Designing a minibinder against Sm D2

The target was small nuclear ribonucleoprotein Sm D2, a core protein of the spliceosome: MKSEVTIEENRDNPEDGPLGLLSECVKDNAQVLINCRNNRKILGRVKAFDRHCNLLLTGVREIWVEVVKDKKKKKKINKDRYISILFLRGDSVILILRNPK

The starting design was a 78-residue minibinder: SSEIYFSVVLLRGSAGGRRRIRFRFPRAPVYVVHPKKARENAEEIYKILSERLPDFDERLAEQVIEAMEDYFELVLNQ

Predicted starting complex, target first:
């Protein structure tokens, strides 16, 4: 049976906008996944934000891929690191994703 | 049955706007959330994005699908 993906459109208020998502994340202490323009993935919790979507994140796991040459082959290696507190400029963010349930 | 929702804020460059899109995935009692669920629905996700974003490109859609897969694996599959 095919899964069906739709969108929820029946709310047109400020809390359904982009900054509303961030407000919900702070309130719910929710984990978010953030794709950044520098090919970094950020998994963390939003502590604070501003109107420019600059973010203060806690409990951050930064994840990325490095390309390494090994005997004339190119090899992709997954890397990560933990960052207790991260300030992230809004202009470096491509997307922010959470499951709000 | 419960549904899985993803809220995605898409931040484009200085010329693009920010957009929040909620994707609903149906969840039957008998099926398990699987990391590839977003990929199985890629056509519908592409359609939704193309309708909501005036400067849509397929690279952005692929990033959204990959982010959903990553979220399933890193957060929900824990």
């Amino acid at each position: 049976m095919k899964s069906e993906v739709t969108i929820e459109e029946n709310r047109d208020n400020p809390e359904d906008g982009p900054l509303g998502l961030l407000s919900e994340c702070v309130k719910d202490n929710a984990q978010v996944l953030i794709n950044c323009r520098n090919n970094r993935k950020i998994l963390g919790r939003v502590k604070a934000f501003d109107r420019h979507c600059n973010l203060l994140l806690t409990g951050v796991r930064e994840i990325w891929v490095e390309v390494v040459k090994d005997k004339k082959k190119k090899k992709k290696i997954n890397k990560d690191r933990y960052i207790s507190i991260l300030f992230l400029r809004g202009d470096s963010v491509i997307l922010i994703l959470r499951n709000p349930k | 049955s419960s549904e899985i929702y993803f809220s995605v804020v898409l931040l484009r460059g200085s010329a693009g706007g920010r957009r929040r899109i909620r994707f609903r995935f149906p969840r039957a009692p008998v099926y398990v959330v699987h990391p590839k669920k977003a990929r199985e629905n890629a056509e519908e996700i592409y359609k939704i994005l193309s309708e909501r974003l005036p400067d849509f490109d397929e690279r952005l859609a692929e990033q959204v699908i990959e982010a959903m897969e990553d979220y399933f694996e890193l957060v929900l599959n824990q």

The site had three parts. The binder's first strand and the following loop formed backbone hydrogen bonds with target Ile94, Ile96 and Arg98. Its second strand paired with target Thr6 and Glu8, with its second helix alongside. Its third helix covered a hydrophobic surface including target Leu33, Leu95 and Leu97.

All structures and binding effects here were computed, and would need confirming by experiment. Each step made one or more substitutions in the running best, the most favorable binder up to that point.

1. Tyr5Arg + Ser7Gly + Leu60Arg appeared to compromise predicted binding severely. Binder Tyr5 had rested against target Pro100, Ser7 in the first strand had paired with target Arg98, and Leu60 in the third helix had grazed target Ile94. The variant could not be placed reliably on the target, and this step alone could not apportion the blame. The starting design was kept.

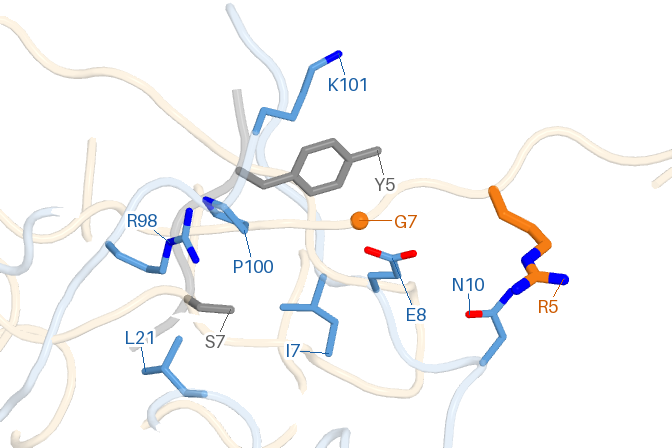
Tyr5Arg and Ser7Gly overlaid on the earlier pose near target Leu21, Arg98 and Pro100, with old side chains gray, new ones orange and target residues blue. Throughout, dashed lines are the polar contacts of just the one model drawn; only those that persist from model to model count as bonds in the text.

2. What Leu60Arg produced on its own was far weaker predicted binding, and it was discarded. Again no dependable complex emerged, so this substitution was enough to cause a failure like the preceding one. The leucine's marginal contact with target Ile94 hardly explained the loss. It may instead have supported the binder's own hydrophobic packing, where a charge would be costly.

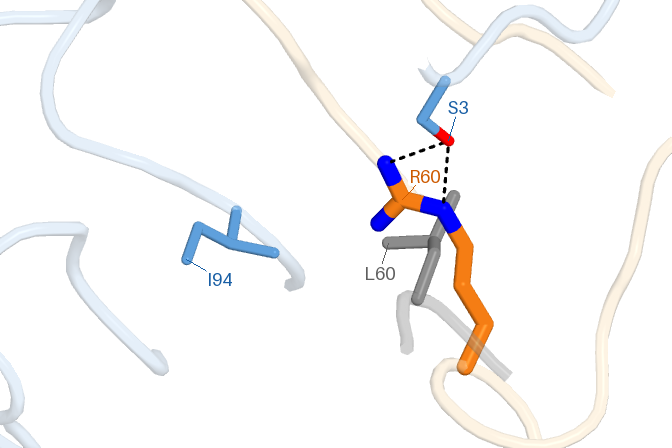
Leu60Arg, shown with target Ser3 and Ile94.

3. The Arg20Pro + Ala38Arg + Glu62Ala variant was set against the running best, and its modelled binding was superior. In a binder loop, Arg20 had lain along target residues Asp16 to Pro18 and formed a salt bridge with target Glu24. Proline gave up that bridge and nestled against target Asn10, Pro18 and Leu19, perhaps stiffening the loop too. Binder helix positions 38 and 62 made no lasting target contact before or after. No single substitution could be credited, and all three were carried forward.

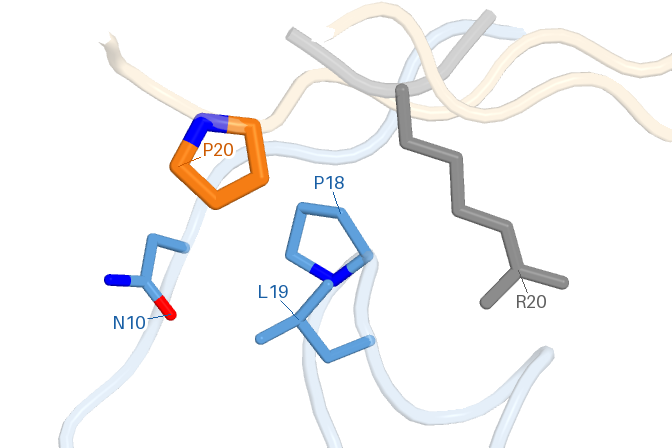
Arg20Pro near target Asn10, Pro18 and Leu19, with the old binder overlaid on the new pose.

4. Tyr5Phe probably left the binder holding the target more tightly, according to the prediction. This loop residue kept its backbone hydrogen bond to target Asn99 and its contact with Pro100, and now also touched target Glu8. Binder Val9 and Leu11 gained contact with target Pro18. The hydroxyl thus seemed dispensable, and removing it may have let the ring settle differently. Phe5 joined the running best.

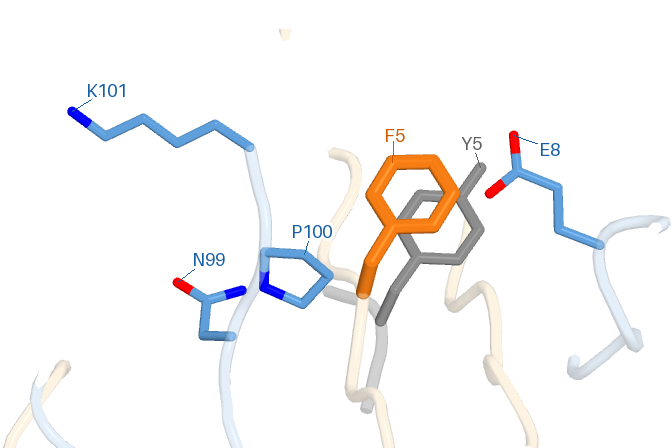
Tyr5Phe, shown with target Glu8, Asn99 and Pro100.

5. Once the binder acquired Arg22Val, the complex was predicted to be less stable. Arg22, in the second strand, had made a salt bridge with target Glu8 and a hydrogen bond to the backbone of target Lys101. Valine preserved the backbone pairing with Glu8 and touched target Gly17 and Pro18, but these contacts apparently could not replace those of a long, charged side chain. Arg22 stayed.

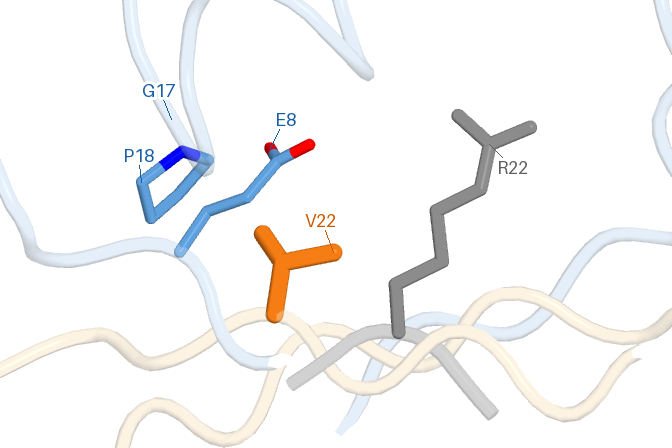
Arg22Val near target Glu8, Gly17 and Pro18, with the old binder overlaid on the new pose.

6. In the calculations, Phe6Leu appeared to impair binding greatly. Phe6, in the first strand, had lain against target Leu97 and Asn99, whereas the leucine variant had no trustworthy placement. Since leucine is also hydrophobic, the size or flat shape of the ring seemed to matter. Phe6 was retained.

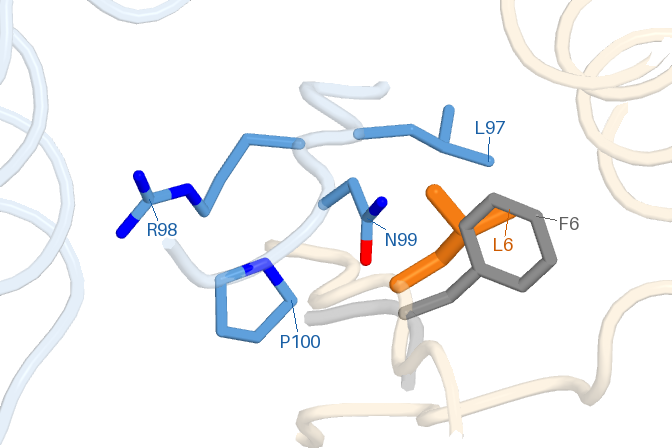
Phe6Leu, shown with target Leu97, Arg98, Asn99 and Pro100.

7. Arg22Ala produced weaker predicted binding and was not adopted. Like valine, alanine maintained the backbone pairing with target Glu8, and it touched target Pro18 and Leu21. The bridge from position 22 to Glu8 disappeared, and although binder Arg24 formed one instead, the design did not recover. Both replacements suggested that reach and positive charge were useful at position 22 itself.

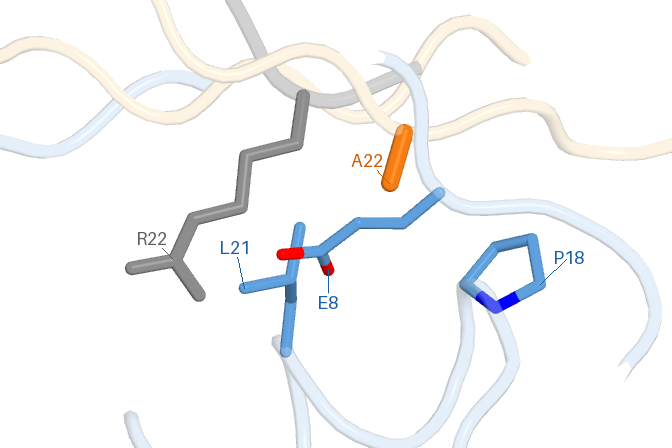
Arg22Ala near target Glu8, Pro18 and Leu21, with the old binder overlaid on the new pose.

8. Compared with the running best, Val9Glu + Leu74Ile was far inferior in computed binding, and the pair was dropped. Val9, in the first strand, had sat against target Pro18 and Leu21 while pairing with Ile96. Leu74, in the third helix, had only brushed target Leu43, Arg61 and Ile63. No reliable complex remained to inspect. A carboxylate in the nonpolar patch was the likelier cause, though neither substitution was tested alone.

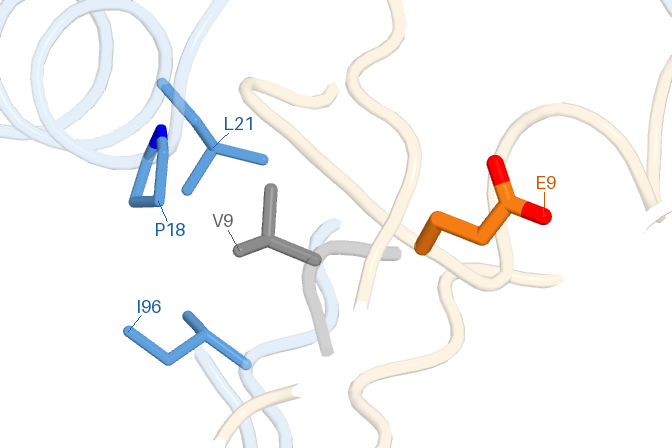
Val9Glu overlaid on the earlier pose, with target Pro18, Leu21 and Ile96.

9. Glu44Ile was predicted to leave the binder attached much less tightly. Glu44, in the second helix, had touched target Ser3 and Val5, while isoleucine made no persistent target contact. The hydrogen bond from binder Asn41 to target Ser3 also vanished, as did the salt bridge from binder Arg19 to target Asp12. The glutamate may have helped position the target's N-terminal segment, and it was kept.

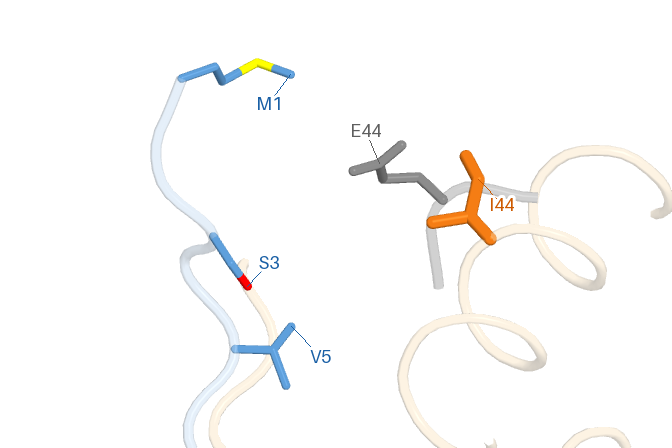
Glu44Ile, shown with target Met1, Ser3 and Val5.

10. With Pro29Glu in the binder, the complex was expected to be more stable. Neither residue, in the first helix, had a sustained contact with the target. Elsewhere, binder Arg18 gained contacts with target Asp91 and the Val93 backbone, while binder Leu11 and Arg12 lost some packing. The contacts gave no clear explanation, and the effect may have passed through the binder's own conformation. Glu29 was carried forward.

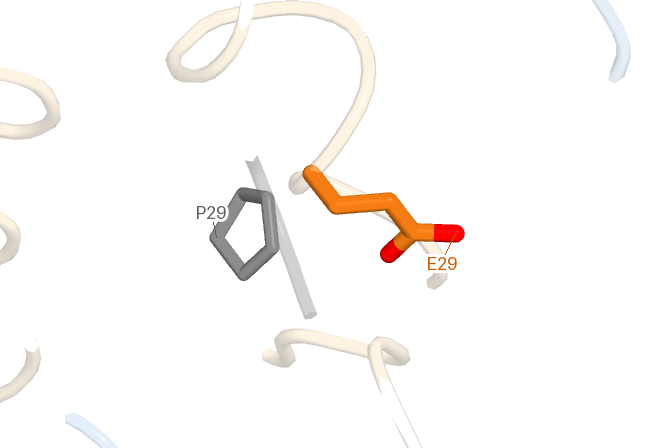
Pro29Glu, with no target residue close enough to be drawn.

11. Ser7Gly, now alone, appeared to undermine modelled binding severely. Ser7 had paired with the backbone of target Arg98 and touched Pro100, and with glycine no convincing arrangement was found. Glycine can form the same backbone bonds, so its flexibility may have destabilized the first strand. The first step had therefore contained at least two independently damaging substitutions. Ser7 remained.

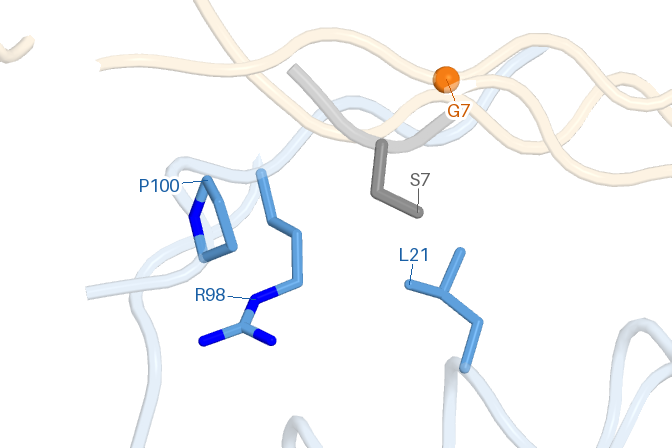
Ser7Gly, shown with target Leu21, Arg98 and Pro100.

12. What Phe5Arg + Leu53Arg produced was tighter predicted binding, and both entered the running best. Arg5 retained the backbone hydrogen bond to target Asn99 and the packing against Pro100, so those contacts did not require an aromatic ring. In another binder loop, Leu53 had made no regular target contact, whereas Arg53 formed a salt bridge with target Glu9. That new charge pair was a plausible source of the gain, but its contribution was not isolated.

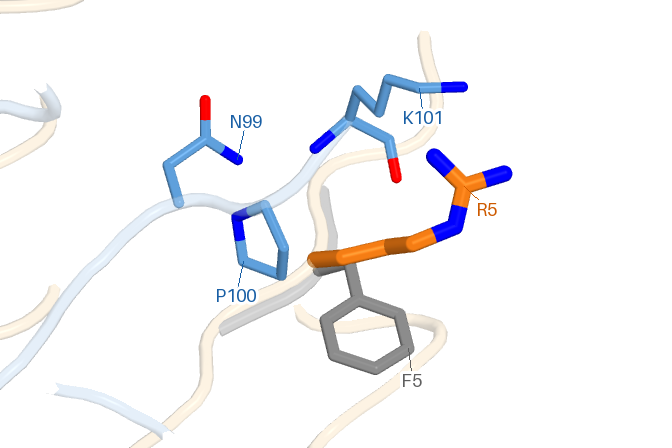
Phe5Arg, shown with target Asn99, Pro100 and Lys101.

13. The Arg12Gly + Tyr71Gln variant was weighed against the running best, and its predicted binding was far poorer. Binder loop residue Arg12 had contacted target Asp91 and Ile94, although it lay near the like charge of target Arg37. Tyr71, in the third helix, had covered target Leu33, Leu97 and Asn99 and hydrogen-bonded to the Gln31 backbone. The variant could not be positioned with confidence. Losing the ring, loosening the loop, or both might have been responsible, and neither substitution was kept.

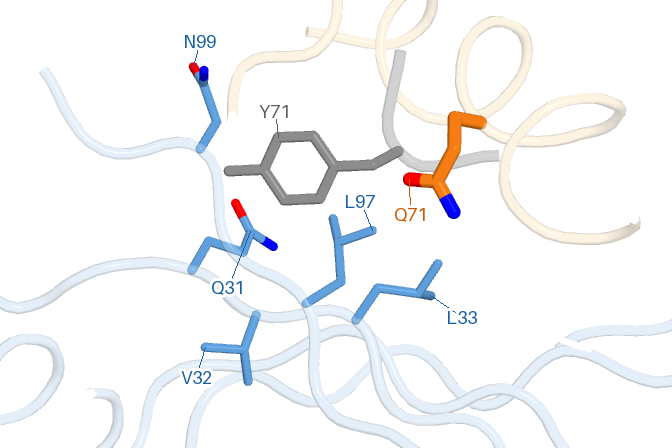
Tyr71Gln overlaid on the earlier pose, with target Gln31, Leu33, Leu97 and Asn99.

14. By the prediction, Val8Pro probably left the binder gripping the target far less tightly. Val8 had touched target Leu97 from the middle of the first strand, and the variant yielded no credible complex. Proline lacks an amide hydrogen and restricts the backbone, so it likely distorted the strand between two residues that paired with the target. Val8 stayed.

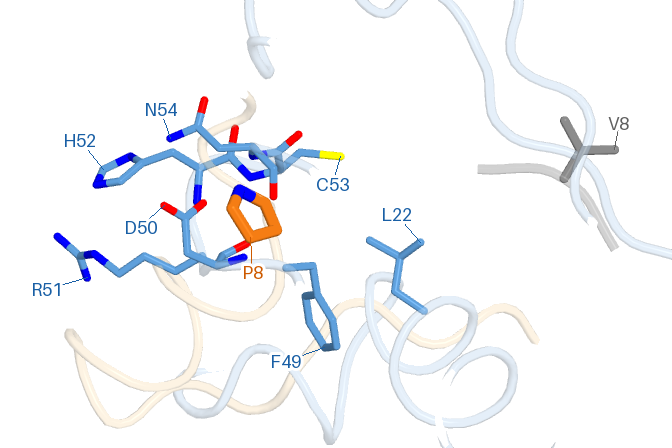
Val8Pro overlaid on the earlier pose, with target Leu22, Phe49, His52 and Cys53.

15. When the binder took on Pro26Val, the computed complex was much less stable. Pro26, in the loop after the second strand, had rested on target Glu4. The binder shifted, leaving valine only skimming target Ile7, Glu8 and Pro18, while binder Phe25 moved onto Pro18 and binder Pro20 left it. Here proline's rigidity may have kept the strand aligned, and the substitution was rejected.

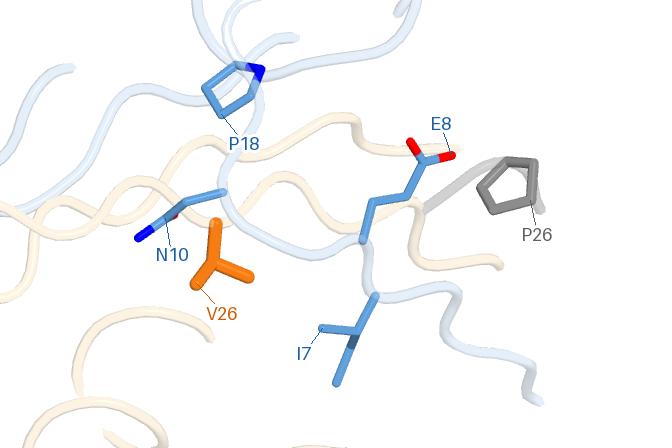
Pro26Val near target Ile7, Glu8 and Pro18, with the old binder overlaid on the new pose.

16. Leu11Val appeared to be roughly neutral for predicted binding. Just beyond the first strand, valine kept the backbone pairing with target Ile94 and the contacts with Cys53 and Val93, but no longer reached target Ile96. A smaller hydrophobic side chain seemed adequate here. With no clear gain, the running best kept Leu11.

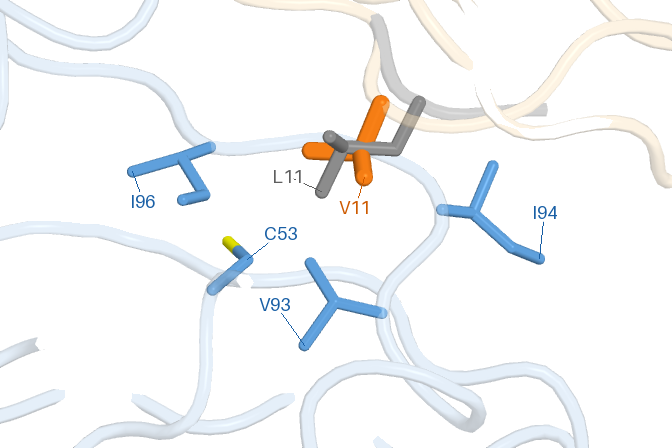
Leu11Val, shown with target Cys53, Val93, Ile94 and Ile96.

17. Val9Leu + Arg12Ala + Arg22Pro produced weaker modelled binding. The binder shifted on the target. Its Leu9 still paired with target Ile96 but lost valine's contacts with Pro18 and Leu21, and its Ala12 paired with target Ile94 while giving up Asp91. Binder Pro22 lost both the backbone pairing with target Glu8 and the salt bridges to Glu8 and Glu24. That fitted the earlier losses at position 22, although the three effects could not be separated. None was carried forward.

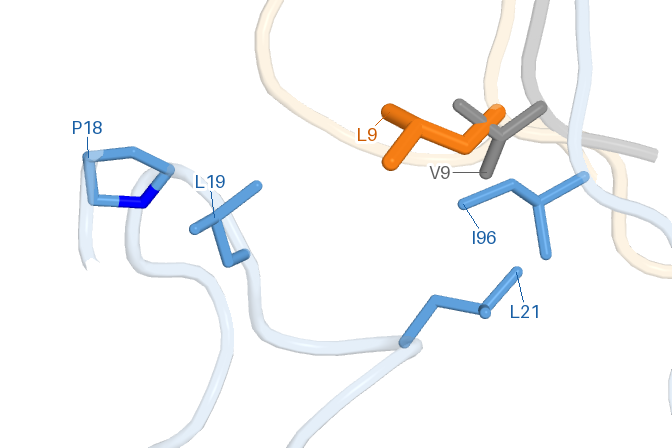
Val9Leu, shown with target Pro18, Leu19, Leu21 and Ile96.

The overall best design came from step 12 and was predicted to bind far better than the start. It carried Tyr5Arg + Arg20Pro + Pro29Glu + Ala38Arg + Leu53Arg + Glu62Ala: SSEIRFSVVLLRGSAGGRRPIRFRFPRAEVYVVHPKKRRENAEEIYKILSERRPDFDERLAAQVIEAMEDYFELVLNQ

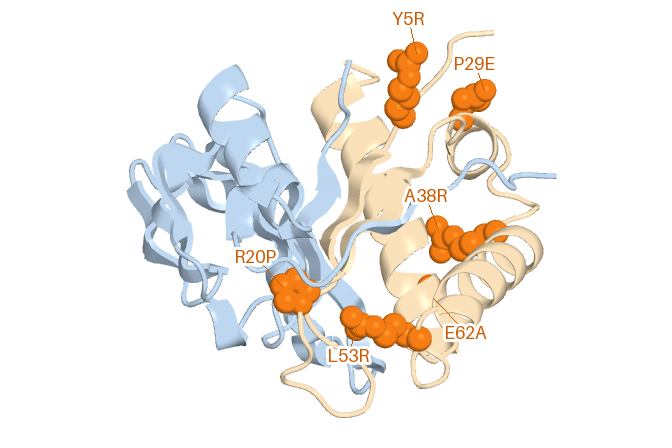
The whole final complex, with the target pale blue, the binder pale orange and side chains that differ from the start as orange spheres.

The predictions favored a binder that paired with two stretches of target backbone and supported each with suitable side chains. Along target Ile94 to Arg98, that meant an intact first strand with aromatic Phe6, serine rather than glycine at position 7, and nonpolar Val8 and Val9, followed by leucine or valine at position 11. Binder Ala67, Met68 and Tyr71 covered the adjoining hydrophobic surface, although none was tested alone.

Along the target's acidic N-terminal segment, the predictions favored arginine at binder position 22, within reach of target Glu8 and Glu24, with binder Pro26 and Glu44 preserved. Binder Pro20 against target Pro18 and binder Arg53 beside target Glu9 belonged to favorable combinations, while binder position 5 accepted either a ring or arginine. Away from the interface, glutamate was preferred to proline at position 29. The changes to avoid in the binder were glycine or proline within the first strand, leucine in place of Phe6, a short side chain at position 22, arginine in place of Leu60 and, less certainly, a charge at position 9.